# Nanobody design against a Paenibacillus polymyxa protein

The target is a carbohydrate binding domain-containing protein from Paenibacillus polymyxa.

Target sequence: MDCKRQHVTGQIFITRTTPHSGNQAVRISANPGHSVSLRQTISNLRRGRRYRVTFWVRNLISPFGGRLQISLGEQTYTIQLNSLPSSQYERVSRTFSISGNSGTVSRDLVFRVTAPDTFATILLDDVSISRLR

Starting nanobody, numbered sequentially along the chain: EVQLQASGGGLVQAGGSLRLSCAASGSIDDNYIMAWYRQSPGKERELVAKSFRGYTYYADSVKGRFTISNDAAKNTVDLQMNSLKPEDTAVYYCNAFILSDSGGWADDYEVWGQGTQVTVSS

A model of the two together, with the target as the first chain:
């Protein structure tokens, strides 16, 4: 996954000055009418189990619109960016099921920012994944 | 780092107008996400208006009455407040979130100005 790249569609940068915790966060910006994705492969996911993905997100240009989609494998959740407060990070959790009976698999965890007819710019930090029982 | 100085507050009759200015120590450009917030006693700070790259936002309570704009000659971001109501009484704060991405890293930072009191009498 390229955490720092330039596209006609937008930009992804690592930032050192506005993390929720630790030293770094990721700024994801999408130009008007475009989408930008941050992708990370998660290995050793157990088939037949559920996983909780938790992250902290801040909409830097709230209440301007756009959406954030979080995918793990084939499941996708959508958050409207104008529902996020601009002044602080918000903790978000979503549960994903890994299909199958036994064994392990790798799946991509994807954060996709889609801009409307304006810009979309978020900070993302403290991404974690844990298995539910 | 950039410093912000808010000014222009005061006492005004209901229905009147007032112009707040937020002066920046560095040149305001399209990497500045500029905002005005306000806080009344006993309440949480609330967003009043925001400006970024030519796009503006206004809280519903001020829409149509307040205008956020850049004044390039003074290097300020101003809040023109018309048709003022007693409910607009608050300390007003300017804020900037400054995008900085030189050297291949984003060194973004947020800065707050000192508050300026606006009091609207009946």
């Amino acid at each position: 996954m390229d955490c720092k790249r330039q596209h006609v569609t937008g930009q992804i940068f690592i930032t050192r000055t506005t993390p929720h915790s630790g030293n770094q966060a990721v700024r994801i910006s999408a130009n008007p009418g475009h989408s930008v994705s941050l992708r990370q492969t998660i290995s050793n996911l157990r088939r037949g189990r559920r996983y909780r993905v938790t992250f902290w997100v801040r909409n830097l240009i709230s209440p301007f619109g756009g959406r954030l989609q979080i995918s793990l494998g084939e499941q996708t959740y959508t958050i409207q960016l104008n529902s996020l407060p601009s002044s602080q990070y918000e903790r978000v959790s979503r549960t994903f099921s890994i299909s199958g009976n036994s064994g392990t698999v790798s799946r991509d965890l994807v954060f996709r920012v889609t801009a409307p007819d304006t810009f979309a710019t978020i900070l993302l930090d403290d991404v974690s994944i844990s298995r539910l029982r | 780092e950039v410093q912000l100085q808010a000014s222009g507050g005061g006492l005004v009759q209901a229905g009147g107008s007032l112009r707040l200015s937020c002066a920046a120590s560095g040149s305001i450009d399209d990497n500045y996400i500029m905002a005005w917030y306000r806080q009344s006693p006993g309440k949480e700070r609330e967003l009043v208006a925001k400006s970024f790259r030519g796009y503006t936002y206004y809280a519903d309570s001020v829409k149509g009455r307040f205008t956020i704009s850049n004044d390039a000659a003074k290097n300020t971001v101003d809040l023109q407040m018309n048709s003022l109501k007693p409910e607009d009484t608050a300390v007003y704060y300017c804020n900037a979130f400054i995008l900085s991405d030189s050297g291949g890293w984003a060194d973004d930072y947020e800065v707050w100005g000192q508050g300026t009191q606006v009091t609207v009498s009946s």

All structures here are computer models, and their binding outcomes are predicted rather than measured.

## CDR3 and the edge of CDR2

A106P changes a CDR3 alanine that rests against target F13 and T15 and hydrogen-bonds through its backbone to target I14, T15 and R16. Predicted affinity turns out about the same, so the starting design remains the parent sequence. Proline, which has no backbone NH to donate, makes no stable contact, and binder D101 and W105 also lose some packing. The contacts do not explain why this is tolerated.

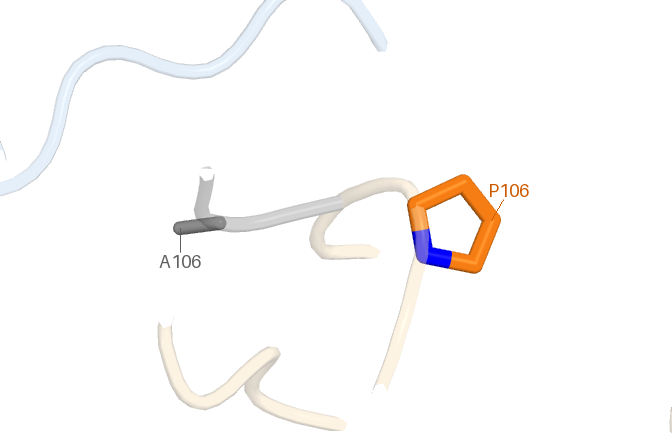
A106P, with the old binder laid onto the new pose, shows the old side chain in gray and the new in orange; target residues, blue in close-ups, are too distant to appear. The close-ups each come from a single predicted structure, whose polar contacts are dashed; the description keeps to bonds found in a majority of the models.

D101E lengthens an acidic CDR3 side chain that lies against target F13. Relative to the parent sequence, it strengthens the modelled association and is carried forward. Glutamate keeps that contact and also reaches target R27, packing against it and forming a salt bridge. The extra methylene probably brings the carboxylate within range of the arginine.

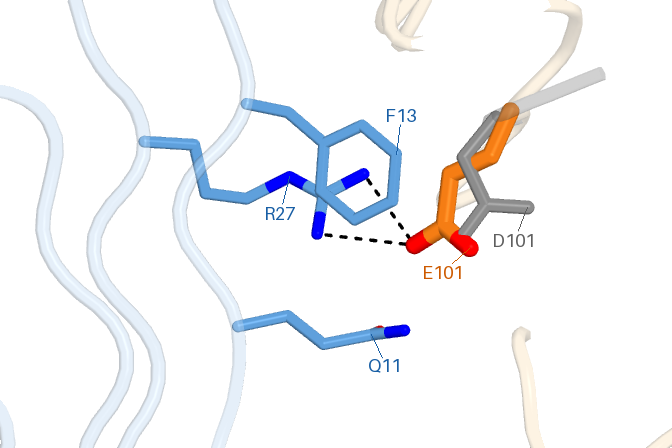
D101E with target Q11, F13 and R27.

T56F puts an aromatic ring in place of a CDR2 threonine that only grazes target F64. The change is predicted to be inconsequential and is not kept. The ring is just as marginal a contact, and a new hydrogen bond from binder Y55 to the backbone of target D117 brings no evident benefit.

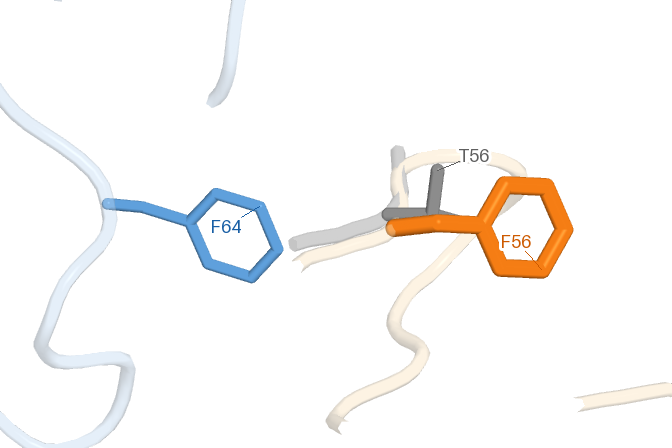
T56F with target F64.

D107S replaces the CDR3 aspartate that forms a salt bridge with target R16. Computed affinity is essentially unchanged, and aspartate stays. Serine loses the bridge and only brushes target T15 and T17, suggesting that this charge pair adds little net stability.

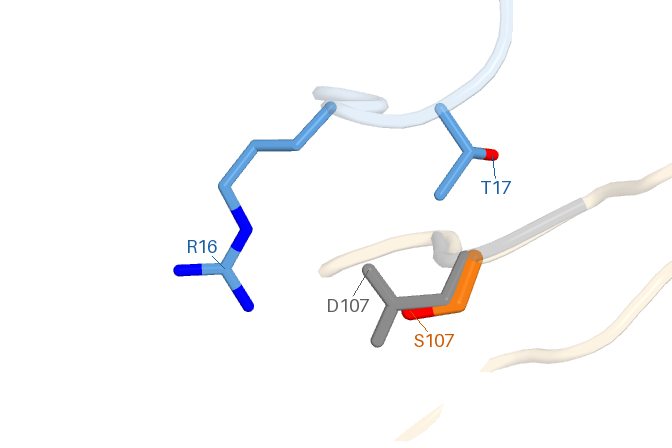
D107S with target R16 and T17.

W105F shrinks the CDR3 aromatic that sits against target I14 and R16. It makes little difference to the predicted association, so the parent sequence stands. Phenylalanine holds both contacts, and a single ring appears to be enough.

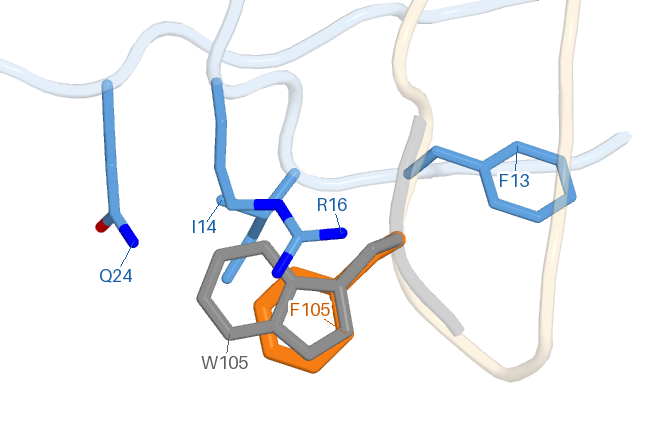
W105F with target F13, I14, R16 and Q24.

D107Y exchanges the binder's salt-bridge partner for target R16 for a large, neutral side chain. The computed verdict is neutral, and the change is set aside. Tyrosine leans on target T17, while binder Y55 gains a hydrogen bond to the target D117 backbone. As with serine, the charge seems dispensable.

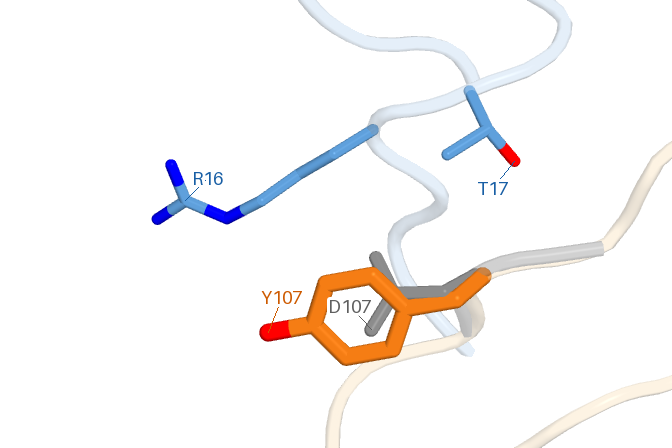
D107Y with target R16 and T17.

W105Y places a phenol where the binder's tryptophan meets target I14 and R16. Predicted affinity stays about level, and tryptophan is retained. Tyrosine touches the same residues, with no apparent advantage from its hydroxyl.

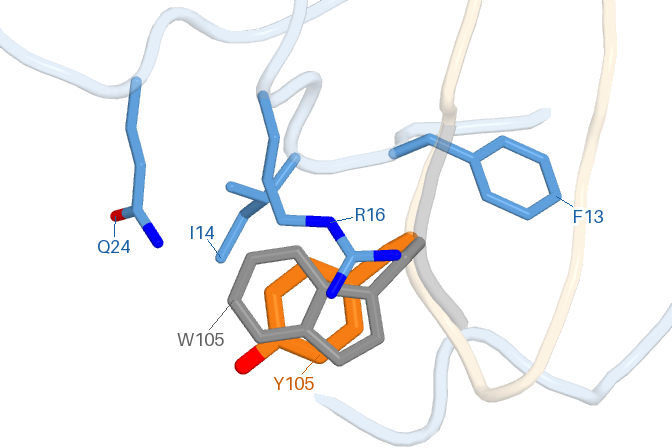
W105Y with target F13, I14, R16 and Q24.

Y109F removes the hydroxyl from a CDR3 tyrosine in glancing contact with target T17. The modelled association is much like that of the parent sequence, which stays in place. Phenylalanine remains peripheral, but other contacts shift. Binder Y37 meets target S87, binder F97 reaches target L123, and binder K50 moves a hydrogen bond from the backbone of target S62 to that of L60. Lost packing on target F64 may offset the gains.

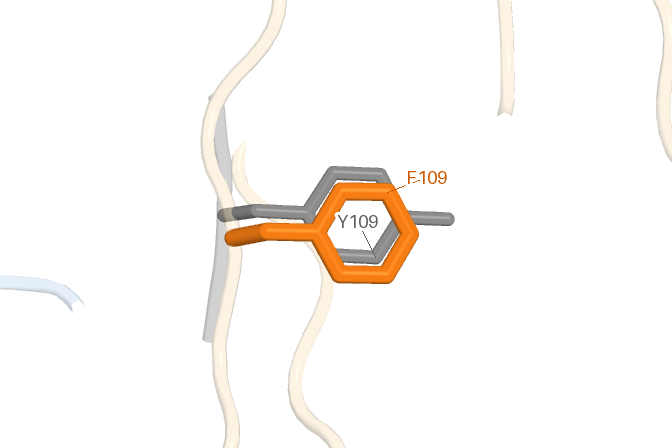
Y109F, with no target residue near enough to be drawn.

T56I makes the binder threonine at the fringe of target F64 nonpolar while preserving its branched shape. The predicted effect is negligible, and the change is dropped. Like phenylalanine, isoleucine hardly reaches the target, so this position seems poorly placed for hydrophobic packing.

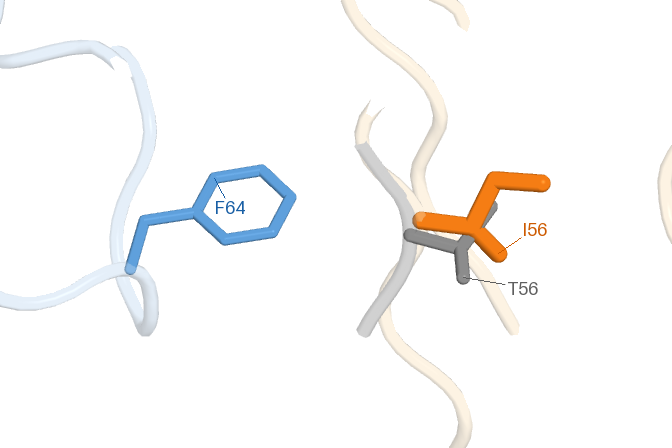
T56I with target F64.

## The patch around target T18, L60 and I61

F97P replaces the CDR3 phenylalanine that presses against target T18 and L60. Predicted affinity turns out far lower, and the variant is discarded. It yields no reliable bound structure from which to read contacts. Proline probably both removes useful packing and distorts the base of the loop.

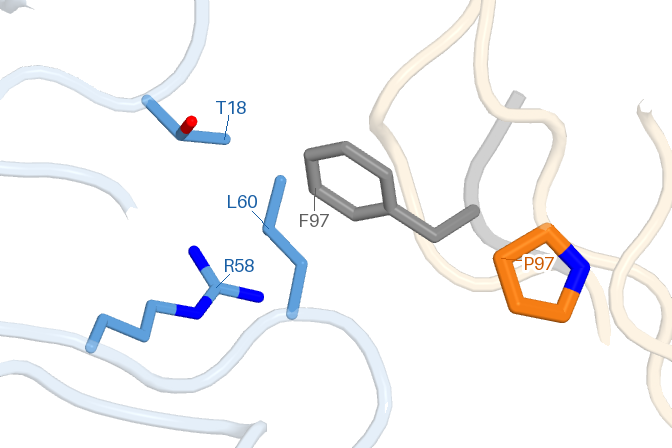
F97P with target T18, R58 and L60.

F97Y adds a hydroxyl to that same ring beside target T18 and L60. It strengthens the predicted association and joins D101E in the parent sequence. Tyrosine keeps both contacts, hydrogen-bonds to target T18 and reaches target L123. Binder Y37 and W112 settle against target S87, and binder K50 switches its hydrogen bond from target S62 to L60, while some packing on target P63 and F64 is lost. A ring with a polar tip likely suits this mix of leucines and threonine.

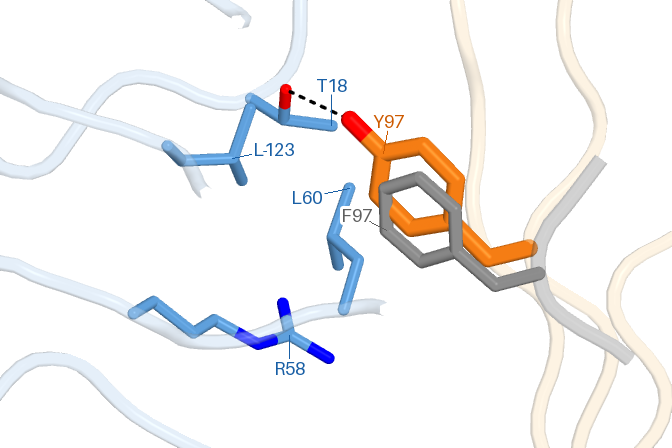
F97Y with target T18, R58, L60 and L123.

I33P changes the CDR1 isoleucine that contacts target I61. The computed verdict is strongly detrimental, and isoleucine stays. Proline still touches target I61, but binder Y97 loses its hydrogen bond to target T18, binder Y37 leaves target S87, and binder K50 returns to target S62. Proline's backbone constraints may unsettle the fit well beyond its own site.

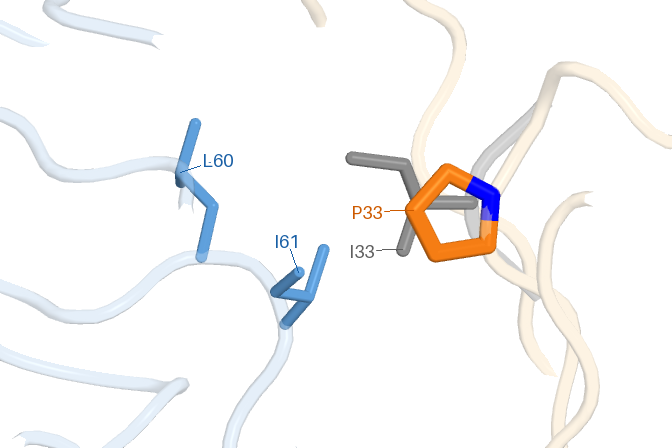
I33P with target L60 and I61.

Y97E substitutes an acid for the binder tyrosine that hydrogen-bonds to target T18 and covers T18, L60 and L123. Modelled affinity is lower, so tyrosine is kept. Glutamate retains only the target L60 contact, and the salt bridge between binder E110 and target R58 disappears. A flexible, charged side chain is probably a poor substitute for a ring against these leucines.

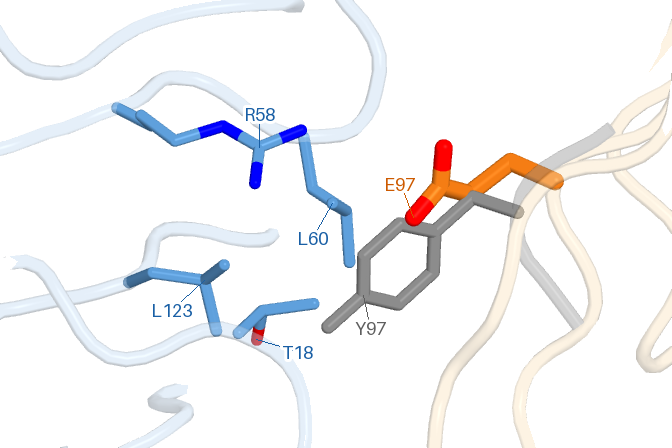
Y97E with target T18, R58, L60 and L123.

## CDR3 along target I14 to T17 and R27

W105Y is now made in the parent sequence carrying D101E/F97Y, where the tryptophan touches target I14, R16 and Q24. It leaves the predicted association about the same and is not adopted. Tyrosine holds on to target I14 and R16, suggesting that the Q24 contact matters little.

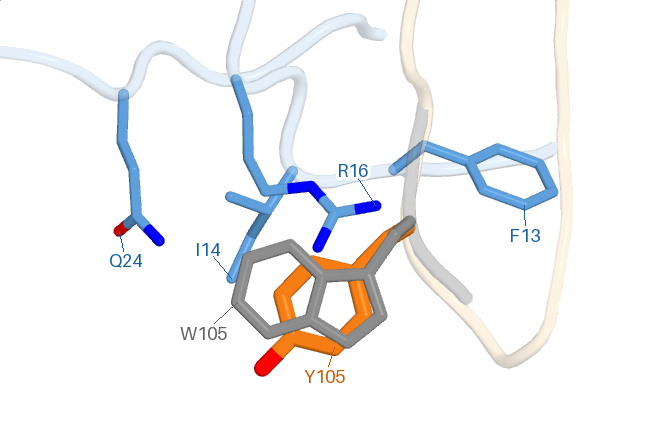
W105Y beside target F13, I14, R16 and Q24.

D108N neutralizes a CDR3 aspartate that forms a salt bridge with target R27 and hydrogen-bonds through its backbone to target T17. The change is predicted to be highly detrimental and is rejected. Asparagine preserves the backbone bond but offers target R27 only a hydrogen bond. Among other shifts, binder Y97 loses packing against target T18, and binder Y37 against target S87. Since the two side chains are so similar in shape, the missing charge is the likely cause.

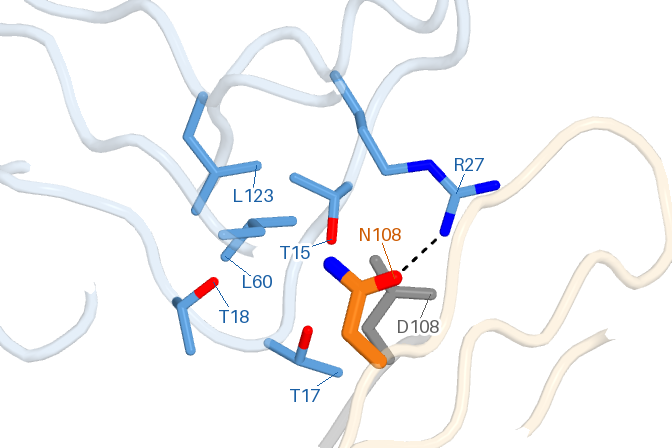
D108N with target T15, T17, T18, R27, L60 and L123.

## CDR2 and the target loops bearing F64 and F119

Y57G removes a CDR2 side chain that lies against target I61, P63 and T118. Predicted affinity turns out higher, and the change enters the parent sequence. Glycine itself only skims target P63 and F64, but binder L47 now packs against target S62 and P63, and binder K50 against target I61. Removing the bulky ring may let these neighbors sit closer to the target loop.

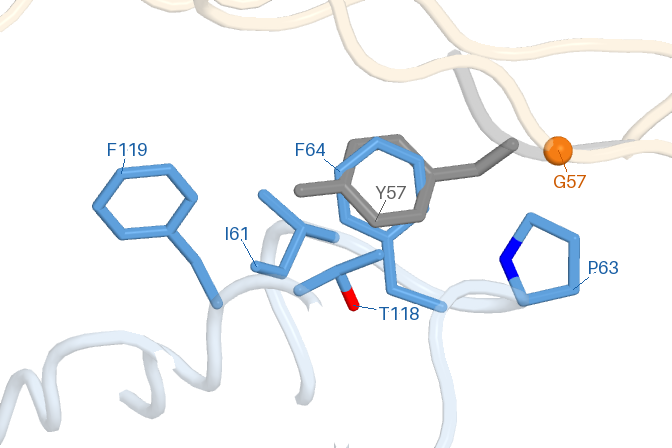
Y57G with target I61, P63, F64, T118 and F119.

F52L puts a smaller, aliphatic side chain in place of the CDR2 ring nestled among target I61, F64 and F119. Relative to the parent sequence, it weakens the modelled association, and phenylalanine remains. Leucine touches only target F64, probably because it lacks the breadth to span both loops.

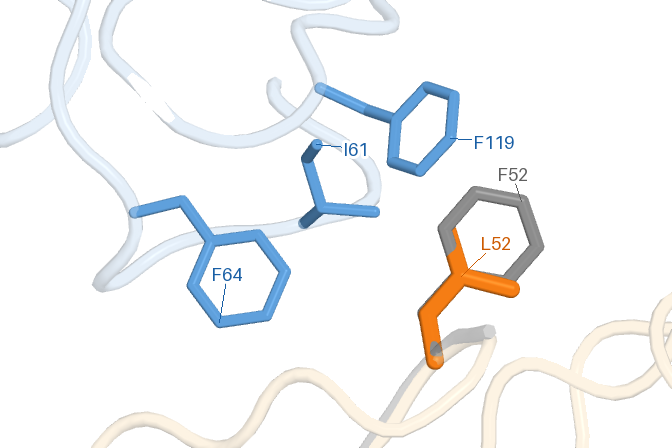
F52L with target I61, F64 and F119.

## The whole interface

The best design carries Y57G/F97Y/D101E. It is predicted to bind far better than the starting nanobody, and its interface is modelled with confidence.

Final sequence: EVQLQASGGGLVQAGGSLRLSCAASGSIDDNYIMAWYRQSPGKERELVAKSFRGYTGYADSVKGRFTISNDAAKNTVDLQMNSLKPEDTAVYYCNAYILSESGGWADDYEVWGQGTQVTVSS

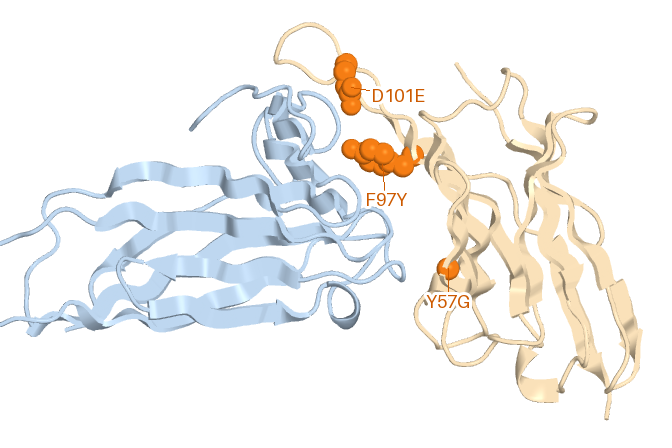
The final complex, with the target in pale blue, the binder in pale orange and the Y57G/F97Y/D101E changes as orange spheres.

The predictions favor acidic side chains around target R27: aspartate at binder position 108, and the longer glutamate at 101. They also favor aromatic rings on the hydrophobic patches, with binder Y97 at target T18 and L60, and binder F52 among target I61, F64 and F119. At binder position 57, glycine is preferred to tyrosine, apparently because it leaves its neighbors room to pack.

The changes tried at binder positions 56, 105, 106, 107 and 109 make little predicted difference, even where a salt bridge or backbone hydrogen bonds are lost. The models argue against proline at binder positions 33 and 97, glutamate at 97, leucine at 52, and removing the charge at 108.